Side-chain replacements in a nanobody against a lipoprotein

The target was a lipoprotein, possibly represented by just one of its domains. The site was a largely helical surface, with nonpolar side chains bordered by charged ones and by loops.

Target sequence: MQRTTDMKKSLLMLILLTSCNAFADKIPNSIENLIAVFDTRTHSLESGVLSIKYSKQKLHIDAADAMFEGICTDLSMHKWKPETIKKIRLLNVSLDQGFEIDAGGAECKKTGKMTFDEARAYRQGFIKPIP

Starting nanobody: QVQLVESGGGLVQAGGSLRLSCVVSGSISSSAIMGWYRQAPGKQRELVAAINSRGTTYYVDSVKGRFTISKDNAKKTVYLQMNSLKPEDTADYFCNLMALGEDEGSVWGQGTQVTVSS

Modelled complex:
């Protein structure tokens, strides 16, 4: 009886420590400035996943492409490492609609020699609706 | 139906200035984001500057301190003031309304050419 109670407390402590140890990574300052333009509520970077909650109730796919393109442009002009952003999640204010982009800095680097239409088509291939 | 019309491009010597204008016709959302893009020959189109409805701005590093994006809500006009121009700034410049919500589509202007001679 005492041992079972102690294990539950230890599990609770481990869960709390795991939650506290899930620190957000530092977002490059230039990306912070970019995000600030896009009428967002919150954003975070964790393990290469950039998550952004928008103020709008429903996001158009062009908003997802605009954010992705903006990130790619920012990488080309600044010194942050491509692996800093590996995936991008864009969600509405209710967290029930948006887009997941299974791409980041590495894919951005590949667009550097593409035409505008080629780069747009390449980026769009990574954008998937949620749900 | 929203339309964007750019003006103010032209030929200018290095070190000179130009002011681009983008006039919006039609109704736009109170949360609209306006951007200036450019496309040099043989290069991809790239975002240069953006401004939101609250006046928050973004610039790519290569134009910071030289270019200023601004807007006049009464005239439905977005400006790009380009100072200390360099030959590398030579491009077609496009105004863009960025779609953010379900009731707005993304819109592009037809572009205005800027040529900076050495």

All structures and changes in binding described here came from computation, not measurement. Residues are numbered sequentially along each chain, rather than by an antibody convention. Each variant was compared with its parent, the best design up to that point.

1. The binder's CDR2 received Y to W at position 58. The tyrosine had rested against target N33 and L34 and hydrogen-bonded to D74. Our model estimated that binding was essentially unchanged, and the parent was kept. Tryptophan lost the hydrogen bond but reached target V37, so extra nonpolar contact may have offset the missing hydroxyl.

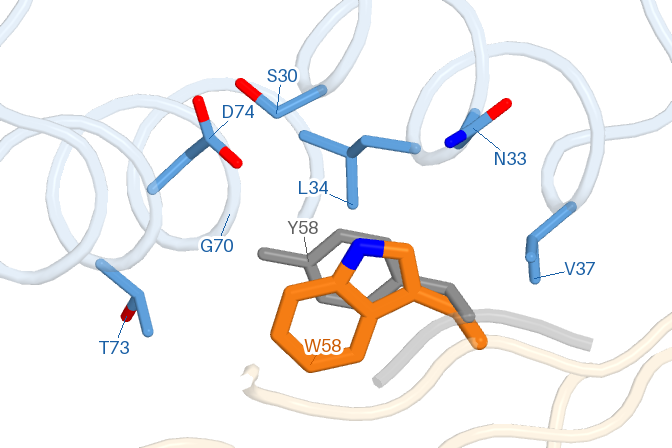
Y to W at binder position 58 near target N33, L34, V37 and D74, with the old side chain gray, the new one orange and target residues blue. These views use one predicted model apiece and draw its polar contacts as dashes; the description keeps to bonds found in a majority of the models.

2. Also in CDR2, N to R at position 52 replaced an asparagine that lay against target V37 and hydrogen-bonded to its backbone. The replacement was predicted to be strongly unfavorable to binding and was dropped. No reliable bound arrangement emerged. Arginine was probably too long for a place where a short amide met the target's main chain.

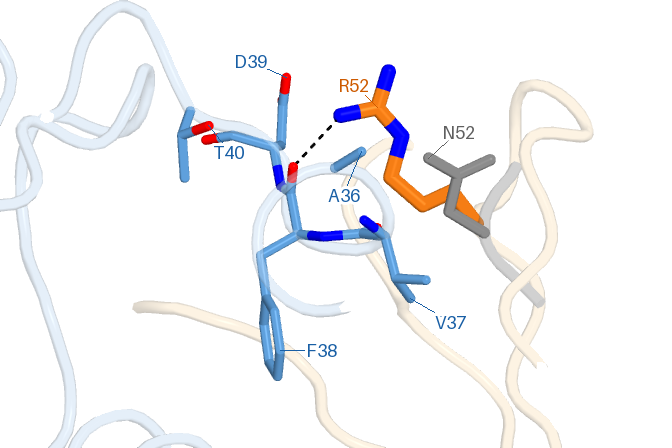
N to R at binder position 52, beside target V37, F38 and D39.

3. In CDR3, A to Y at position 99 enlarged a residue that only grazed target D62 and A63. The modelled interaction was preserved, and the parent stayed. Tyrosine found no consistent partner, suggesting that its added bulk went unused.

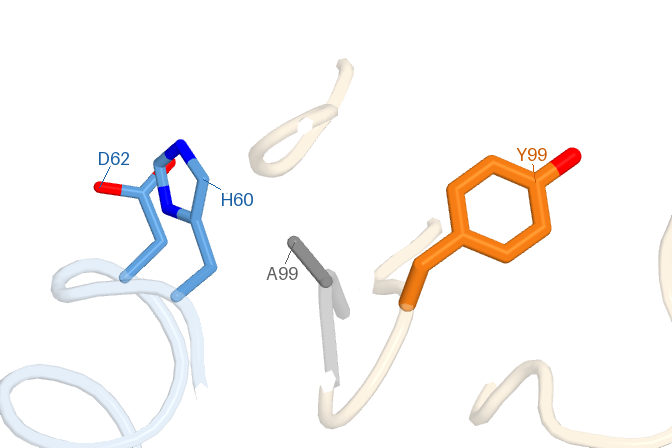
A to Y at binder position 99, with target H60 and D62.

4. G to Q at position 101 added a side chain where CDR3 had brushed target K56, K58 and H60. Predicted affinity stayed near the parent's, and glycine was retained. Glutamine settled against target K56 while binder E102 stopped packing against target K58, perhaps an even trade.

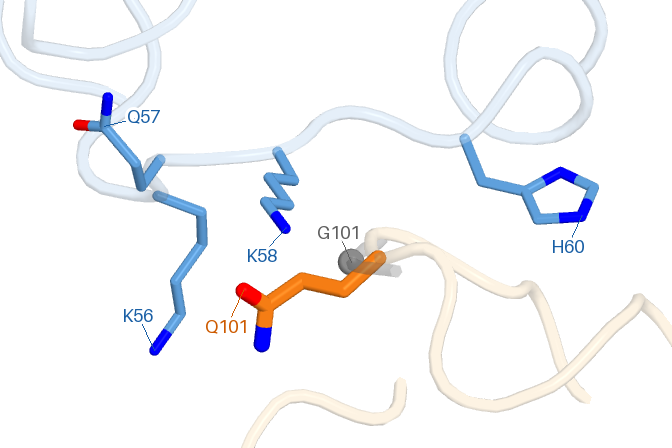
G to Q at binder position 101, near target K56, K58 and H60.

5. M to L at position 98 replaced a CDR3 methionine that leaned on target F38. The computed effect was favorable, and this variant became the parent. Leucine lay against target D62 and A63 instead. Its shorter, branched side chain may have fitted that helix more snugly than flexible methionine could.

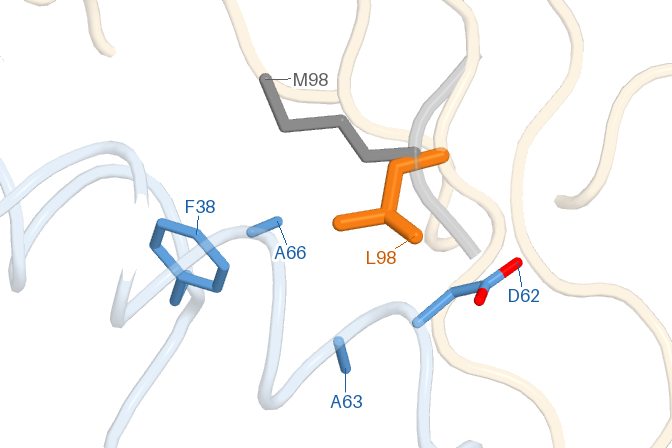
M to L at binder position 98, among target F38, D62, A63 and A66.

6. Y to W at position 58 was paired with G to Y at position 105. Binder Y58 had contacted target N33, L34 and D74, while G105 had skimmed H60 and D62. The pair was predicted to disfavor binding sharply and was discarded. The complex could not be modelled with confidence. Since tryptophan alone had been tolerated in an earlier parent, suspicion fell on the bulky ring at 105, although it was never tested separately.

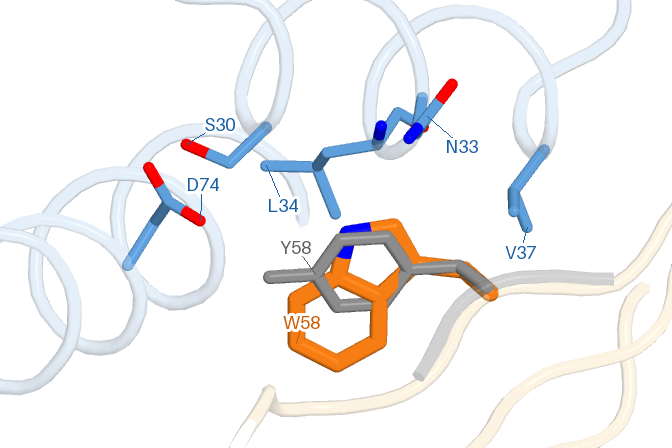
Y to W at binder position 58, with target N33, L34, V37 and D74.

7. In CDR2, T to I at position 56 replaced a threonine that sat against target A36. Our model estimated that this boosted binding, and isoleucine was carried forward with L98. The partner was still A36. Both side chains branch near the backbone, but isoleucine has no hydroxyl and probably suited the alanine's nonpolar surface better.

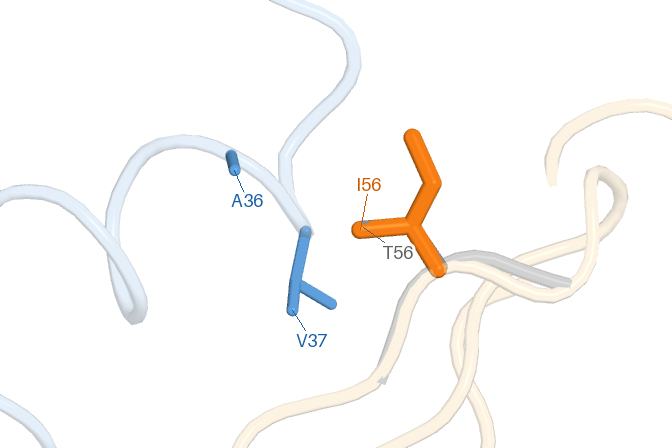
T to I at binder position 56, next to target A36 and V37.

8. D to F at position 103 removed a CDR3 aspartate that formed a salt bridge with target K58 in this parent. This appeared highly unfavorable to predicted binding, so aspartate stayed. Phenylalanine only grazed target D62, while binder L98 lost its contacts with D62 and A63, and binder E102 its contact with K58. The spread of these losses suggested a disturbance of the whole loop.

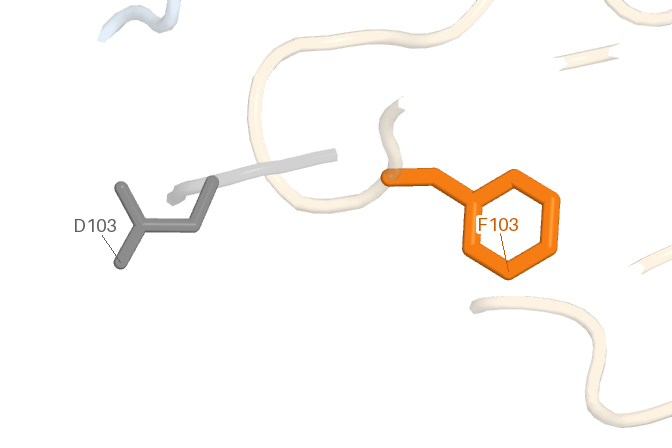
D to F at binder position 103, with the old binder laid onto the new pose and no target residue near enough to draw.

9. In CDR1, I to V at position 28 shortened a residue with no lasting target contact. The computed interaction was about as strong as before, and the parent was unchanged. Valine likewise made no regular contact, which probably explained the indifference.

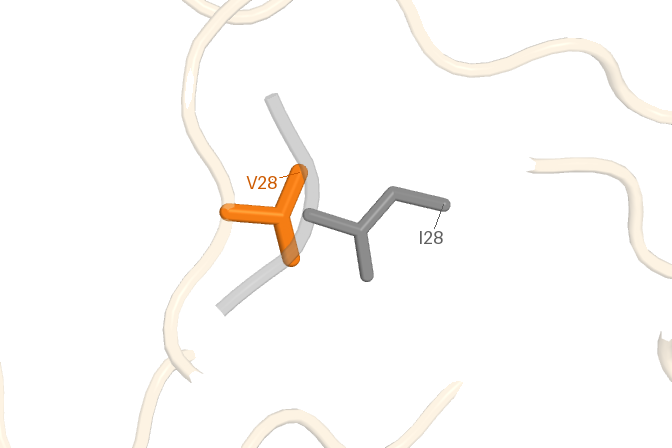
I to V at binder position 28, with no target residue near enough to draw.

10. Y to K at position 58 came with E to H at position 102. The tyrosine had engaged target N33, L34 and D74, and the glutamate had rested on K58. Relative to the parent, predicted affinity fell steeply, and neither replacement was kept. No dependable complex was obtained. Losing an aromatic ring at one position or an acid near lysine at the other could each have contributed.

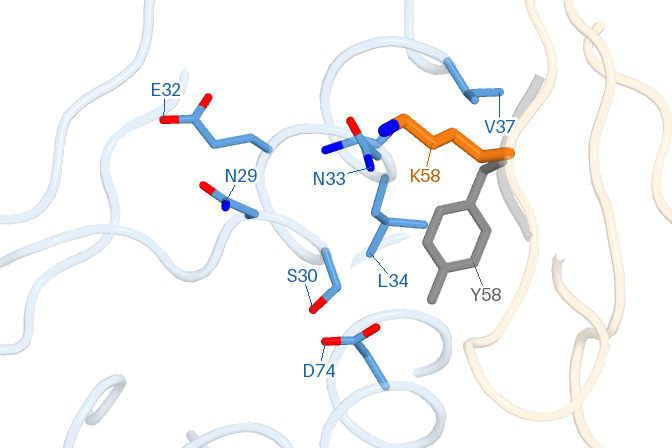
Y to K at binder position 58, laid onto the earlier design's pose near target N33, L34, V37 and D74.

11. S to D at position 31 was combined with L to Y at position 98. The CDR1 serine had lightly touched target D39 and K56, and the leucine had lain against D62 and A63. The modelled effect was unfavorable, and the parent stood. Aspartate gained a salt bridge to target K56, while tyrosine contacted F38 and A66, and binder S106 stopped packing against target D62. Losing leucine's fit may have outweighed the new charge pair, but the two effects were not separated.

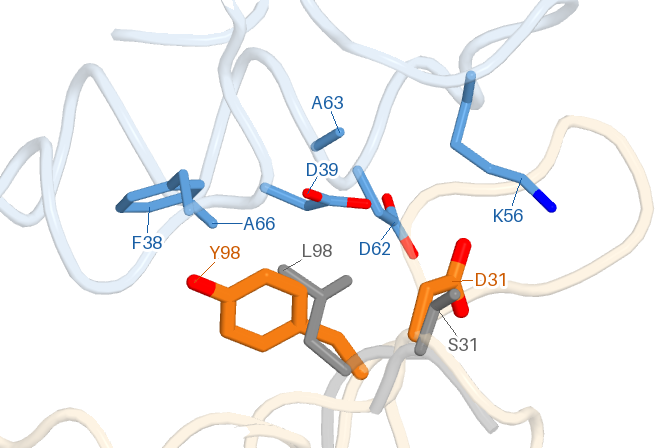
L to Y at binder position 98 and S to D at position 31, with target F38, K56, D62, A63 and A66.

12. L to P at position 98 accompanied E to D at position 104. The leucine had contacted target D62 and A63, whereas the glutamate had just reached H60. Together they were predicted to disfavor binding heavily and were set aside. The model found no convincing placement for the binder. Proline restricts the backbone and may have distorted the base of CDR3, though the aspartate could have played a part.

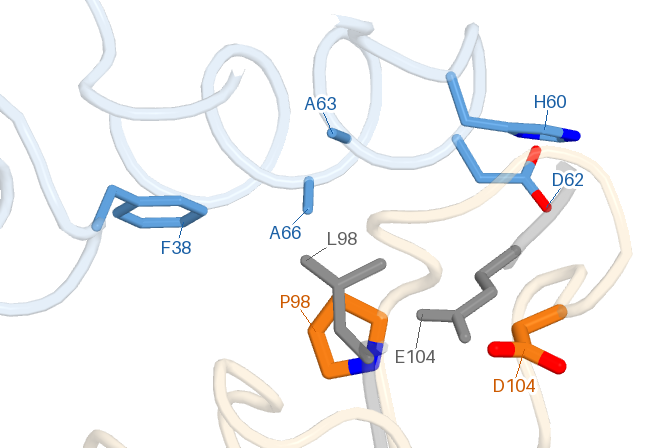
L to P at binder position 98 and E to D at position 104, with target F38, H60, D62 and A63.

13. L to M at position 98 was joined by S to D at position 106. Both old residues had touched target D62, the serine also through a backbone hydrogen bond, and the leucine had reached A63 too. Our model estimated greatly diminished binding, so the parent remained. Methionine returned to target F38. Aspartate kept the backbone bond and formed a salt bridge with target R120, but sat close to the like-charged D62. That repulsion probably added to the cost of giving up leucine.

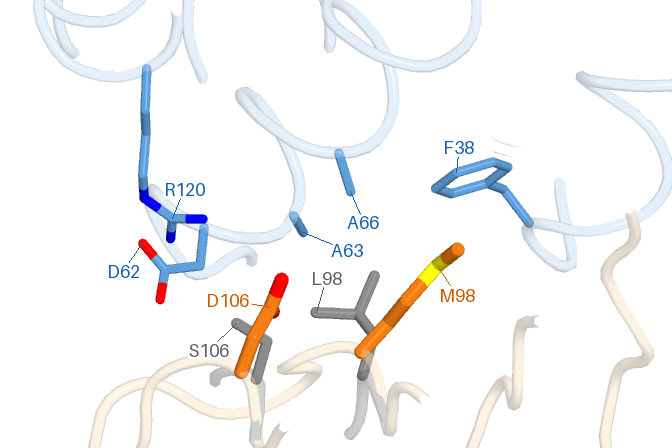
L to M at binder position 98 and S to D at position 106, with target F38, D62, A63 and R120.

14. S to E at position 106 replaced the same serine, the partner of target D62, this time alone. It seemed inconsequential for predicted binding and was not adopted. Glutamate preserved both contacts with D62 and added a salt bridge to target R120. The cost of stripping water from the charges may have cancelled that gain.

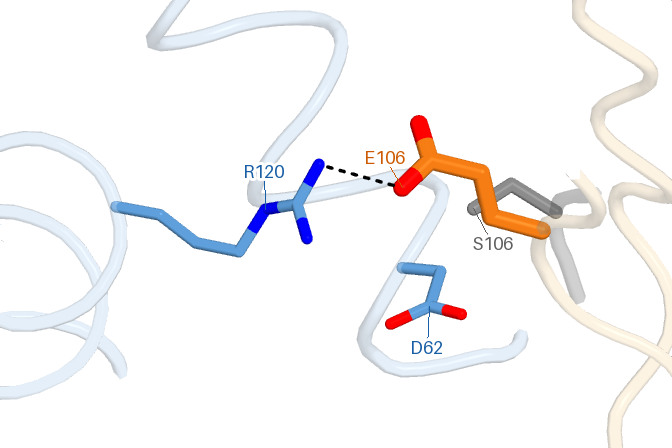
S to E at binder position 106, with target D62 and R120.

15. E to G at position 104 was combined with S to E at position 106. The old residues had grazed target H60 and bonded to D62, respectively. The modelled interaction was strengthened, and this variant became the parent. Glycine still only brushed H60, while E106 held D62 through its backbone and paired with R120, despite nearby acidic E69. In CDR1, binder S30 and S31 gained hydrogen bonds to target K56 and Y54. Because E106 alone had been neutral, glycine made the difference, by itself or in concert with E106. It may have relaxed the loop or relieved its crowding of negative charges.

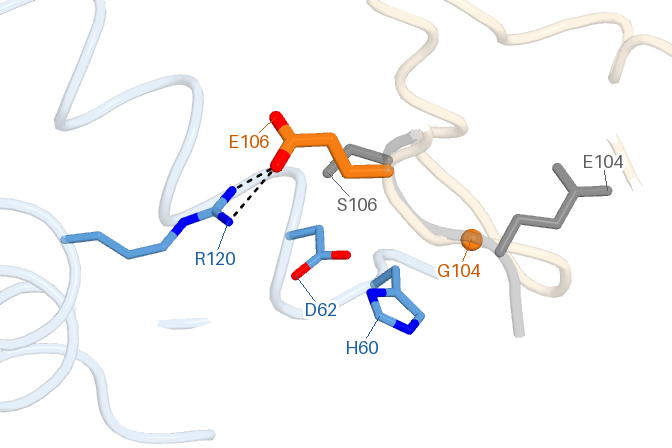
E to G at binder position 104 and S to E at position 106, with target H60, D62 and R120.

16. D to F at position 103 was tried in the new parent, where the aspartate had no persistent target contact. Predicted affinity dropped far below the parent's, and the variant was rejected. Phenylalanine found no partner either, yet the binder shifted, losing the S30 and S31 hydrogen bonds and the L98 contact with target D62. A lost salt bridge could not explain both results at 103, so an effect on loop shape was more plausible.

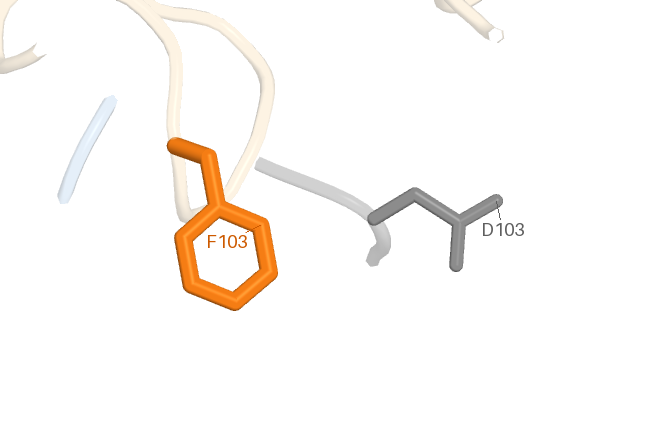
D to F at binder position 103, with the old binder laid onto the new pose and no target residue within drawing range.

The best design was variant 15, carrying I56, L98, G104 and E106. Its interface was modelled with confidence, and it was predicted to bind far better than the starting nanobody.

Final sequence: QVQLVESGGGLVQAGGSLRLSCVVSGSISSSAIMGWYRQAPGKQRELVAAINSRGITYYVDSVKGRFTISKDNAKKTVYLQMNSLKPEDTADYFCNLLALGEDGGEVWGQGTQVTVSS

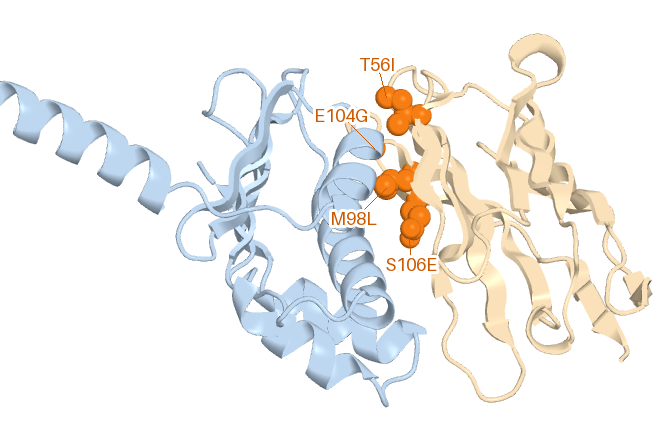
The final complex, with the target pale blue, the binder pale orange and side chains that differ from the start as orange spheres.

The predictions favored nonpolar cover for target A36, V37 and F38, supplied by binder I33, I56 and L100, together with leucine at 98 against target D62 and A66. They favored the short amide of binder N52 at the V37 backbone and accepted tyrosine or tryptophan at 58 against target N33 and L34. Around this center, binder R54 paired with target D39, and E106 with R120, the latter an improvement only alongside G104. Framework residues, never varied, also contributed: binder R45 and W108 met target F116, Y37 met E69, and V60 and D61 met M77 and H78.

The predictions argued against arginine at binder position 52 and phenylalanine at 103. Less certainly, since these came in pairs, they disfavored proline or tyrosine at 98, tyrosine at 105, aspartate at 106, and lysine at 58 with histidine at 102. Overall, they favored close nonpolar fit and an undisturbed CDR3 over simply adding bulk or salt bridges.